# Shaping an antibody interface with Arabidopsis FKBP13

The binder covers a hollow lined with aromatic side chains, together with the charged loops around it, on the chloroplastic peptidyl-prolyl cis-trans isomerase FKBP13 of Arabidopsis thaliana. It is an antibody Fv whose CDR-H3 loop enters the hollow while other heavy-chain and light-chain loops meet the rim. All structures here, and all gains, losses and ties, are computed rather than measured.

Target sequence: ETTSCEFSVSPSGLAFCDKVVGYGPEAVKGQLIKAHYVGKLENGKVFDSSYNRGKPLTFRIGVGEVIKGWDQGILGSDGIPPMLTGGKRTLRIPPELAYGDRGAGCKGGSCLIPPASVLLFDIEYIGKA

Starting design: VH: QVQLVQSGAEVKKPGASVKVSCKGSGYDFEAYFIHWVRQAPGQRLEWIGEILVILGIAKYNQKFKGRVTLTVDISASTAYMELSSLRSEDTAVYYCARVLFLSQANFHIWGQGTLVTVSS VL: DVVMTQSPLSLPVTPGEPASISCRSSQSLSSKGGDSYLNWYLQKPGQSPQLLIYGVSNRASGVPDRFSGSGSGTDFTLKISRVEAEDVGVYYCMQARKWPTTFGQGTKVEIK

The two are predicted to dock like this:
């Protein structure tokens, strides 16, 4: 089921929409955190989901272990408040904050994420790992 | 603790094949690419290819076309790089590195390296 | 392939002095939004490479603030404001903008 929301667009072009504003602490740069997510192309095609693996992704925030749009979209940046623990946020990520002109998951001339893709991520920030 | 532990050094003759393993521990192996990079003595680092673990999708540097195969065994949390038709110029240290699928090629975590020596 | 050219290839330094390493790409690494997919790695003697700088100017976790990166387009620089004994090793730039990923030749930094 597609959930639409009114995006707030930051100066970088990264846009967000909070479905649930969390109650707990905000993420801190360098923390090991857990998040659930669904990643989609702009046409709605899902390319990845932590829910399909049955567990949230664990990663260190703000240090380039994820695409720039995630680091900026979860920690906060100009025009985007930090996510709070328990929050649910959709990010619309321009390609320069994602996989750029290379794309990802490529075999031959076909890529799971095509070059120059705008991505949509539904993110549930679980909290500190 | 997050680790990538590679198999031990190999000595091979020209024309043979080598298969280097890279065992991941302490993290969700399925959420990652494994990249392979080599370094011949006194030479620059050279990217060999990557494999998206969960789907087994591999992309190769065309320099190695037809000679390299990347595979994974998810149940063993292990990635493999097989290089065939070995030549003396393939003598190098071979590294694996992990990158989250949700990331660009920022190689935060590397294996310890595996020396492959090709000599007659 | 994008050719990455570093200079100098050898850089002897006195502890406490600054160091600067240049990296030039054969094609622009700029994208819409100004980002370059340019990383710096340090390989200390006997060790695997370690990430120092990603996305031109961002320090990786645990990297001291004496390391800084800058540049755009085809010209990039890594600076060490005050070299320490632990900084010896070979520094590589890497581009991940175009397939295949490519590295520079390396710059060997050593204490003289």

Numbering is sequential along each chain. Every round applies its swaps to the running best and is compared with it.

## CDR-H3 and the central hollow

Round 1 tests heavy-chain p.Ser103Leu. Provided this swap is present, the binder's hold is predicted to loosen. Serine hydrogen-bonds to the backbone of target Glu65, whereas leucine only lies against target Gly64, Glu65 and Val66. The added nonpolar surface apparently cannot replace a hydroxyl that satisfies the backbone.

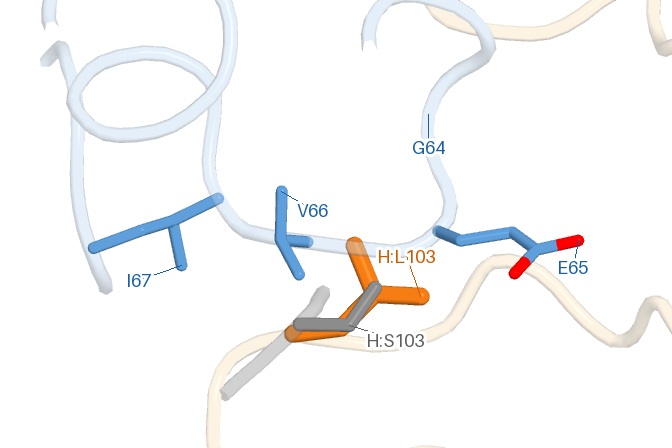
Heavy-chain p.Ser103Leu beside target Gly64 to Ile67, with the old side chain gray, the new one orange and target residues blue. Throughout, dashed lines are the polar contacts of just the one model drawn; the text goes by what most predictions agree on, which may be fewer bonds.

In round 2, predicted affinity following heavy-chain p.Phe101Gly and p.Ser103Asn decreases sharply. Glycine keeps the backbone hydrogen bond to target Tyr99 but gives up the ring's contacts with target Phe47, Asp48, Leu112 and Ile113. Asparagine bonds to the target backbone at Gly64 instead of Glu65. Lost packing and a more flexible loop are plausible causes, although the swaps cannot be separated.

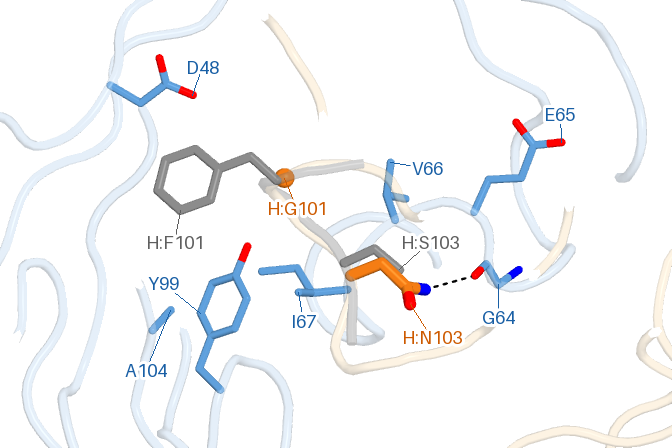
Heavy-chain p.Phe101Gly and p.Ser103Asn among target Asp48, Gly64, Glu65 and Tyr99.

When round 3 introduces heavy-chain p.Glu30Lys and p.Phe101Leu, the modelled complex is slightly tighter, and it becomes the running best. Leucine retains contact with target Asp48 and Leu112 and the backbone bond to target Tyr99, so the aromatic ring seems dispensable. In CDR-H1, lysine only grazes target Arg53, as glutamate does. Neither change clearly explains the gain.

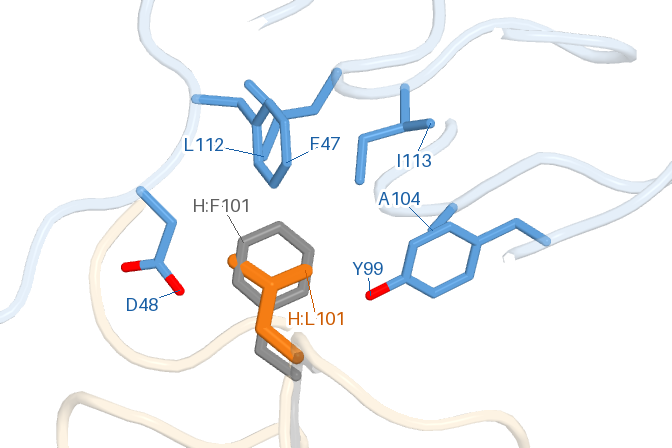
Heavy-chain p.Phe101Leu near target Phe47, Asp48, Leu112 and Ile113.

## The rim facing CDR-H2 and the light chain

As for heavy-chain p.Ile57Gln with light-chain p.Tyr37His in round 4, predicted binding stays about where it was, and neither is kept. Glutamine largely withdraws from isoleucine's contact with target Gly105, and histidine loses tyrosine's hydrogen bond to the target Glu96 backbone. New bonds from CDR-H3 to the target backbone may compensate.

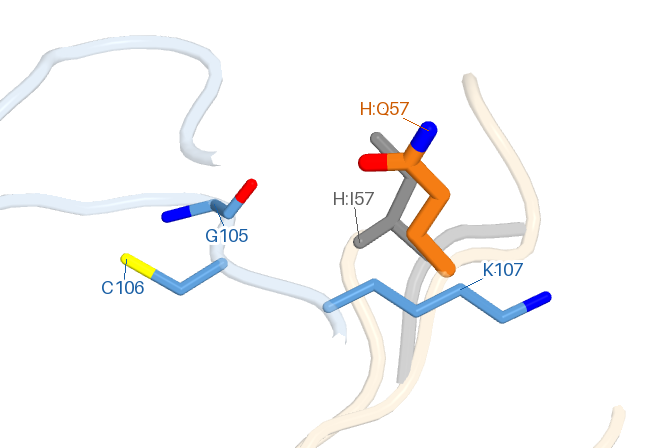
Heavy-chain p.Ile57Gln beside target Gly105, Cys106 and Lys107.

Round 5 flags heavy-chain p.Leu55Tyr with light-chain p.Ser31Tyr as a predicted affinity gain, and both are carried forward. The heavy-chain tyrosine preserves contact with target Leu112. In CDR-L1, where serine hardly reaches target Glu96, tyrosine spreads across target Pro95, Glu96, Gly100 and Asp101. A broad ring covering this loop is a likely contributor, though it is not tested alone.

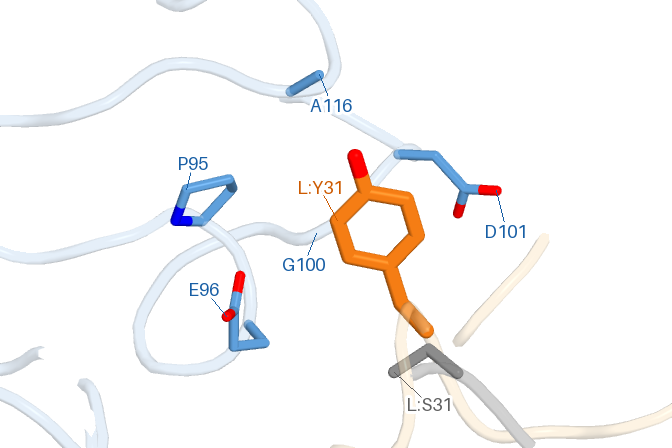
Light-chain p.Ser31Tyr with target Pro95, Glu96, Gly100 and Asp101.

In round 6, heavy-chain p.Glu50Leu and light-chain p.Ala96Gln render the binder far less potent in predicted binding. Leucine loses glutamate's marginal contact with target Gly105, while glutamine keeps alanine's backbone bond to target Arg102. A salt bridge between light-chain Lys98 and target Asp101 disappears, but these changes do not readily explain so large a loss.

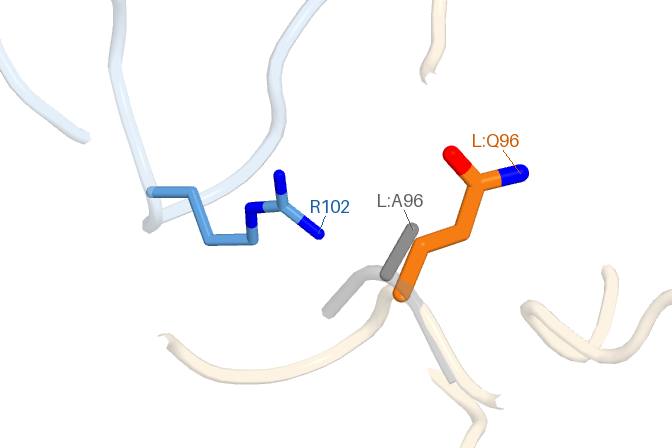
Light-chain p.Ala96Gln next to target Arg102.

## The wall of the hollow and the flanking loops

Round 7 pairs heavy-chain p.Leu101His with light-chain p.Arg97Glu. With both present, the binder's hold is expected to loosen greatly. Histidine exchanges leucine's packing against target Asp48 for hydrogen bonds to target Tyr37, Asp48 and Arg53. Glutamate removes arginine's salt bridge to target Asp101. Burying a polar ring, or placing an acid near that aspartate, may cost more than the new bonds return.

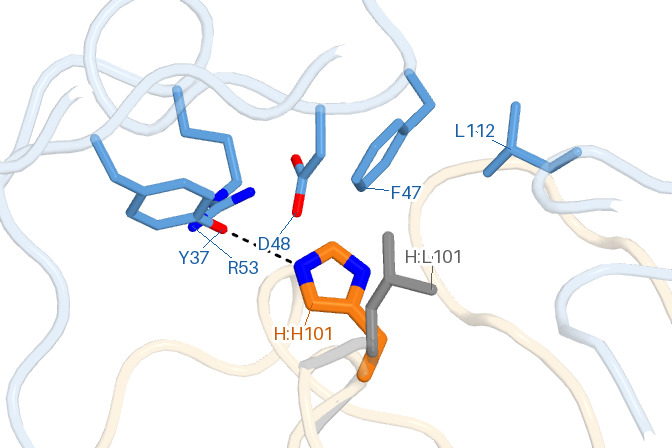
Heavy-chain p.Leu101His among target Tyr37, Asp48 and Arg53.

Computed affinity following heavy-chain p.Ile54Tyr in round 8 increases slightly, and the swap joins the running best. Isoleucine has no stable target contact at this stage, but tyrosine rests against target Arg53 and hydrogen-bonds to the target Asn52 backbone. Neighbouring heavy-chain Tyr55 also gains bonds to target Phe47 and Asp48. A longer side chain with a polar tip appears to suit this edge.

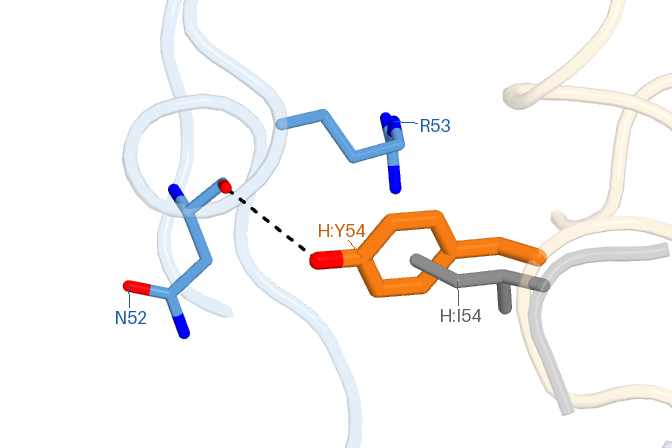
Heavy-chain p.Ile54Tyr beside target Asn52 and Arg53.

When light-chain p.Tyr31Asn and p.Trp99Asn are introduced in round 9, the modelled complex is weaker. The first swap leaves only a faint touch on target Asp101 where tyrosine covers the loop. The second still allows a hydrogen bond to target Arg102 but removes tryptophan's packing against it. Small amides seem unable to replace the aromatic surface at one or both sites.

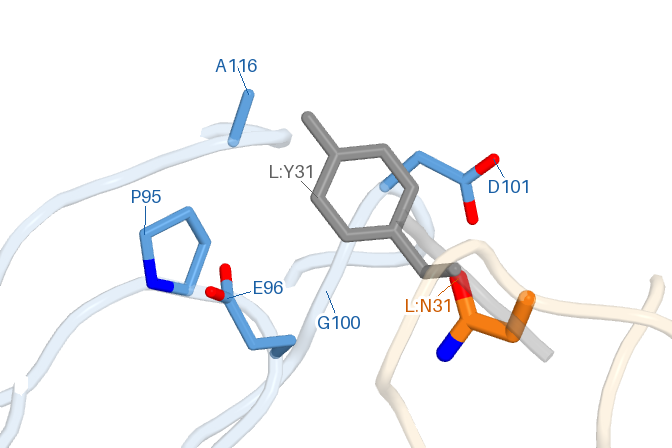
Light-chain p.Tyr31Asn with target Pro95, Glu96, Gly100 and Asp101.

## CDR-H3 and the neighbouring CDR-H1 edge

Turning to heavy-chain p.Gln104Pro in round 10, predicted binding remains about the same, and the swap is not retained. Both residues lean on target Ile67, which suggests that the glutamine amide is not essential and that the loop tolerates proline's restricted backbone.

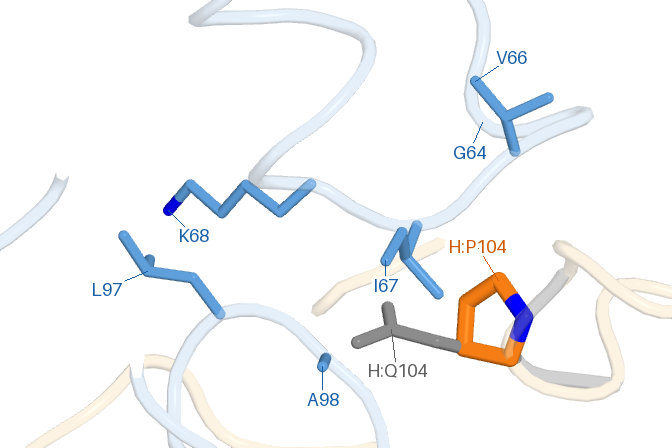
Heavy-chain p.Gln104Pro near target Val66, Ile67 and Ala98.

Round 11 marks heavy-chain p.Leu101Ile with p.Gln104Pro as roughly neutral for predicted affinity, leaving the running best unchanged. Proline again meets target Ile67. Isoleucine contacts target Arg53 in place of Asp48 and loses the backbone bond to target Tyr99. Heavy-chain Leu102 picks up such a bond, perhaps balancing the exchange.

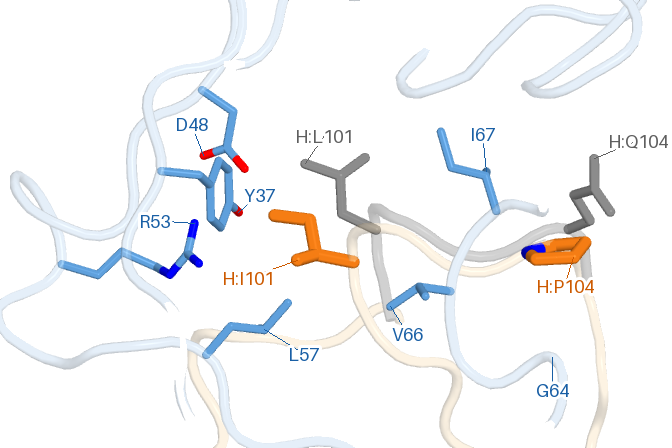
Heavy-chain p.Leu101Ile and p.Gln104Pro with target Asp48, Arg53 and Ile67.

In round 12, heavy-chain p.Lys30Trp and p.Phe33Tyr make the design a weaker predicted binder. Tryptophan lies along target Arg53 and Lys55 but loses lysine's hydrogen bond to the Arg53 backbone. Tyrosine turns a packing contact with target Gly105 into a backbone bond. Heavy-chain Tyr54 also loses its bond to target Asn52, so added bulk may disturb the adjacent loop.

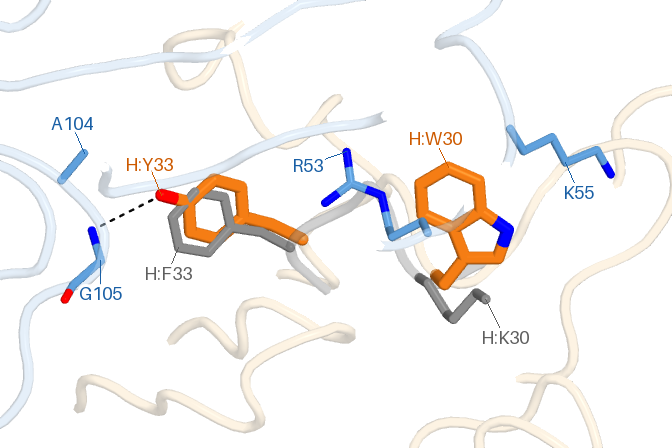
Heavy-chain p.Lys30Trp and p.Phe33Tyr near target Arg53, Lys55 and Gly105.

Round 13 combines heavy-chain p.Leu101Ile with light-chain p.Asp35Leu. Provided both are present, the hold is predicted to tighten slightly, and both are kept. Isoleucine only brushes the hollow, giving up firm contacts with target Asp48 and Tyr99. The light-chain leucine stays against target Lys68 without aspartate's salt bridge. Any benefit may be indirect, since heavy-chain Ser103 regains its bond to target Glu65 and light-chain Lys32 now meets target Glu96.

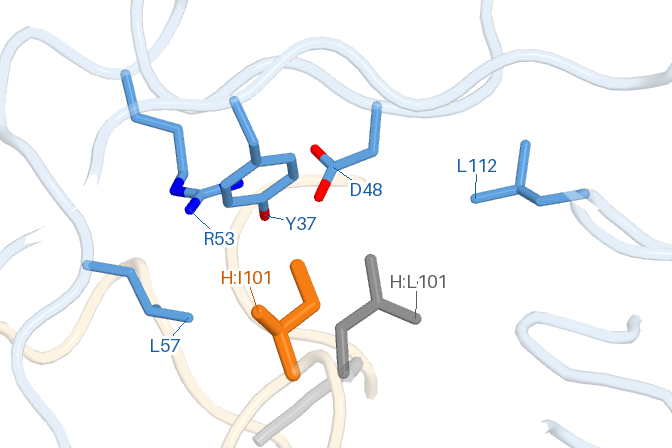
Heavy-chain p.Leu101Ile among target Tyr37, Asp48, Arg53 and Leu57.

Predicted affinity following heavy-chain p.Asp28Tyr in round 14 decreases. Aspartate sits against target Lys55, and tyrosine keeps that contact while adding packing and a backbone hydrogen bond at target Arg53. Heavy-chain Lys30, however, loses its own bond to that backbone. Removing a negative charge from beside this basic patch may outweigh the extra surface.

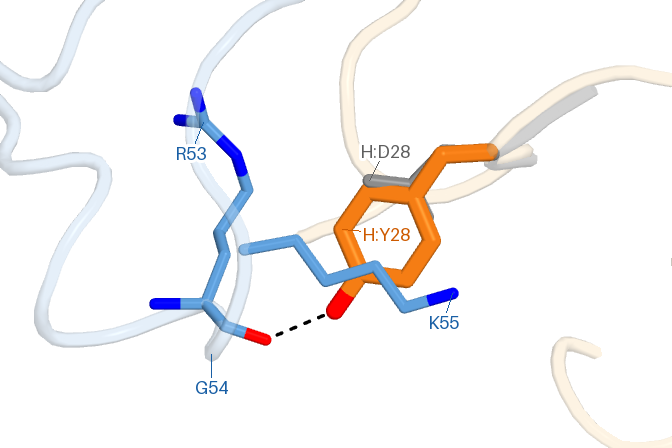
Heavy-chain p.Asp28Tyr beside target Arg53, Gly54 and Lys55.

## Charged residues around the rim

When round 15 introduces light-chain p.Arg97Lys, the modelled complex is about as tight as before, and arginine stays. Either side chain forms the salt bridge from CDR-L3 to target Asp101, consistent with an exchange that preserves charge and much of the reach.

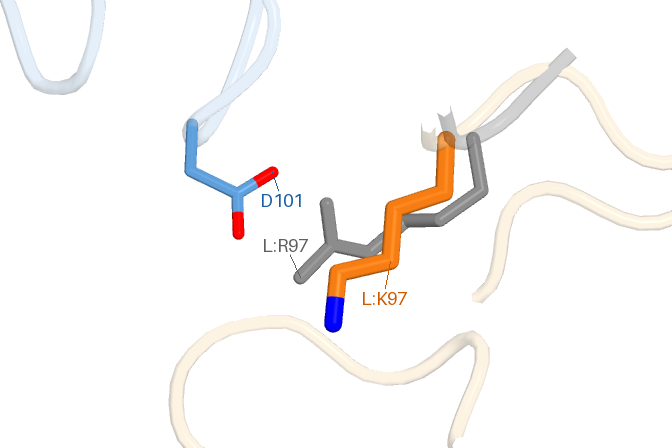
Light-chain p.Arg97Lys next to target Asp101.

With light-chain p.Leu35Asp and p.Arg97Ser in round 16, predicted binding holds roughly level, and neither is adopted. Aspartate restores the salt bridge to target Lys68, while serine gives up the one to target Asp101. Light-chain Lys98 pairs with that target aspartate instead, which may cushion the loss.

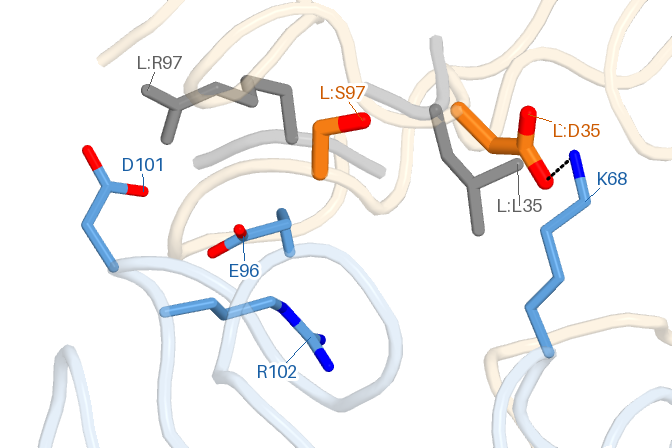
Light-chain p.Leu35Asp and p.Arg97Ser with target Lys68, Asp101 and Arg102.

Round 17 flags heavy-chain p.Tyr54Lys with light-chain p.Leu35Asp as a predicted affinity loss. The salt bridge to target Lys68 returns, but lysine scarcely engages target Asn52 and Arg53, where tyrosine bonds and packs. Heavy-chain Tyr55 also releases target Asp48. Trading the ring for a positive charge near arginine is the likelier cause, in keeping with round 8, although it is not isolated.

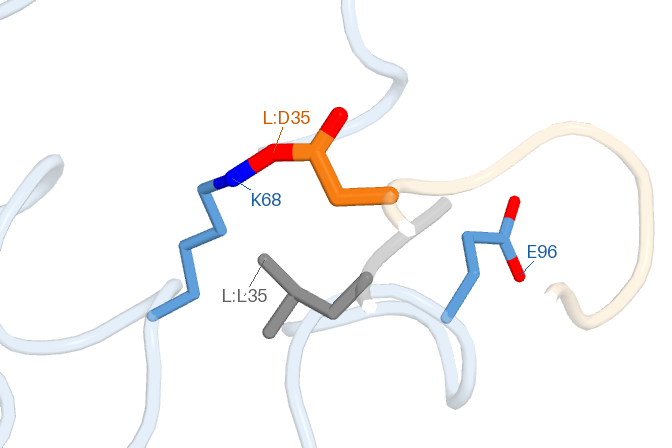
Light-chain p.Leu35Asp near target Lys68 and Glu96.

## The target backbone beside CDR-H3

In round 18, heavy-chain p.Ser103Met and p.Asn106Ser leave the binder less potent in predicted binding. Methionine lies along target Gly64 to Val66 and bonds through its backbone to target Tyr99, but serine's bond to target Glu65 is lost. The second swap removes only a faint contact with target Gly64, so the methionine is the more plausible cause.

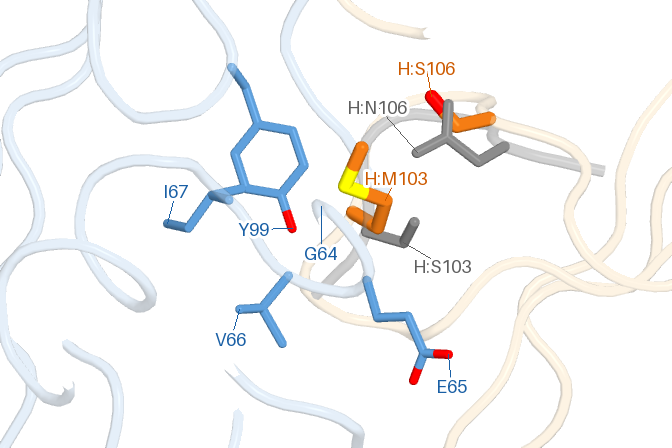
Heavy-chain p.Ser103Met and p.Asn106Ser beside target Gly64 to Ile67 and Tyr99.

Round 19 joins heavy-chain p.Ser103Leu to light-chain p.Ala96Ile. With these in place, the hold is expected to loosen. Leucine again trades the bond to target Glu65 for packing, this time adding a backbone bond to target Tyr99. Isoleucine bonds through its backbone to target Arg102, which alanine only skims. The result echoes round 1 and suggests that these additions do not make up for the serine.

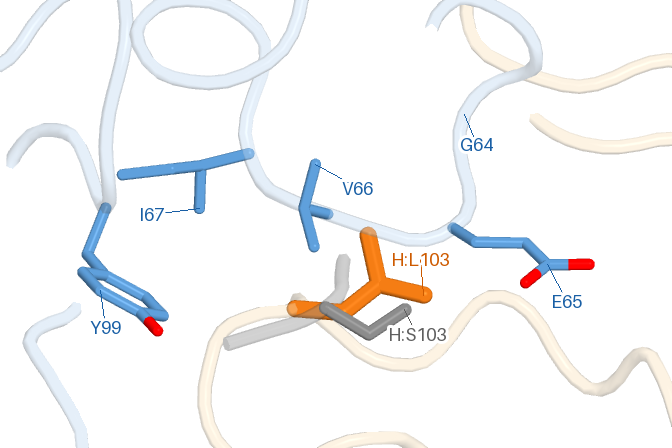
Heavy-chain p.Ser103Leu with target Glu65, Val66 and Tyr99.

## The interface as a whole

The overall best is the round 13 design, which is predicted to bind far better than the start and has a confidently modelled interface. It carries heavy-chain p.Glu30Lys, p.Ile54Tyr, p.Leu55Tyr and p.Phe101Ile, with light-chain p.Ser31Tyr and p.Asp35Leu.

Final design: VH: QVQLVQSGAEVKKPGASVKVSCKGSGYDFKAYFIHWVRQAPGQRLEWIGEILVYYGIAKYNQKFKGRVTLTVDISASTAYMELSSLRSEDTAVYYCARVLILSQANFHIWGQGTLVTVSS VL: DVVMTQSPLSLPVTPGEPASISCRSSQSLSYKGGLSYLNWYLQKPGQSPQLLIYGVSNRASGVPDRFSGSGSGTDFTLKISRVEAEDVGVYYCMQARKWPTTFGQGTKVEIK

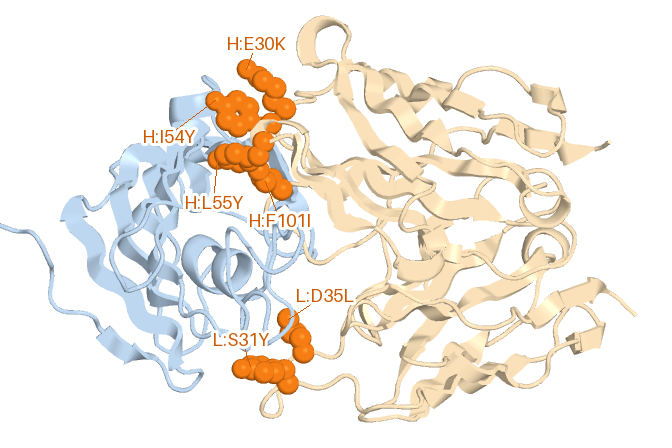
The whole final complex, with the target pale blue, the binder pale orange and side chains that differ from the start as orange spheres.

At the centre, the predictions favor nonpolar side chains beside a small hydrogen-bond donor. Heavy-chain Leu102, which is never varied, sits among target Tyr37, Leu57, Trp70 and Phe121 and pairs its backbone with that of target Ile67. Heavy-chain position 101 accepts leucine, isoleucine or phenylalanine, whereas glycine and histidine appear only in pairs that fare far worse. Heavy-chain position 103 favors serine for the target Glu65 backbone, and every design with a larger residue there loses predicted affinity.

Around the rim, the predictions favor aromatic rings at particular sites. The most direct evidence is the slight gain from heavy-chain Tyr54 against target Asn52 and Arg53. Paired swaps also support heavy-chain Tyr55 near target Asp48 and Leu112, light-chain Tyr31 over the target Pro95 loop, and light-chain Trp99 against target Arg102. The salt bridges from light-chain positions 35 and 97 appear replaceable.

The predictions argue against an aromatic in place of heavy-chain Asp28. With less certainty, because each is tested in a pair, they also disfavor heavy-chain Trp30, Tyr33, Leu50 and Lys54, and light-chain Gln96 and Glu97. Extra contact is not enough on its own, and the favored designs cover more of the rim while leaving a small polar residue against the target backbone and an acid beside the basic patch.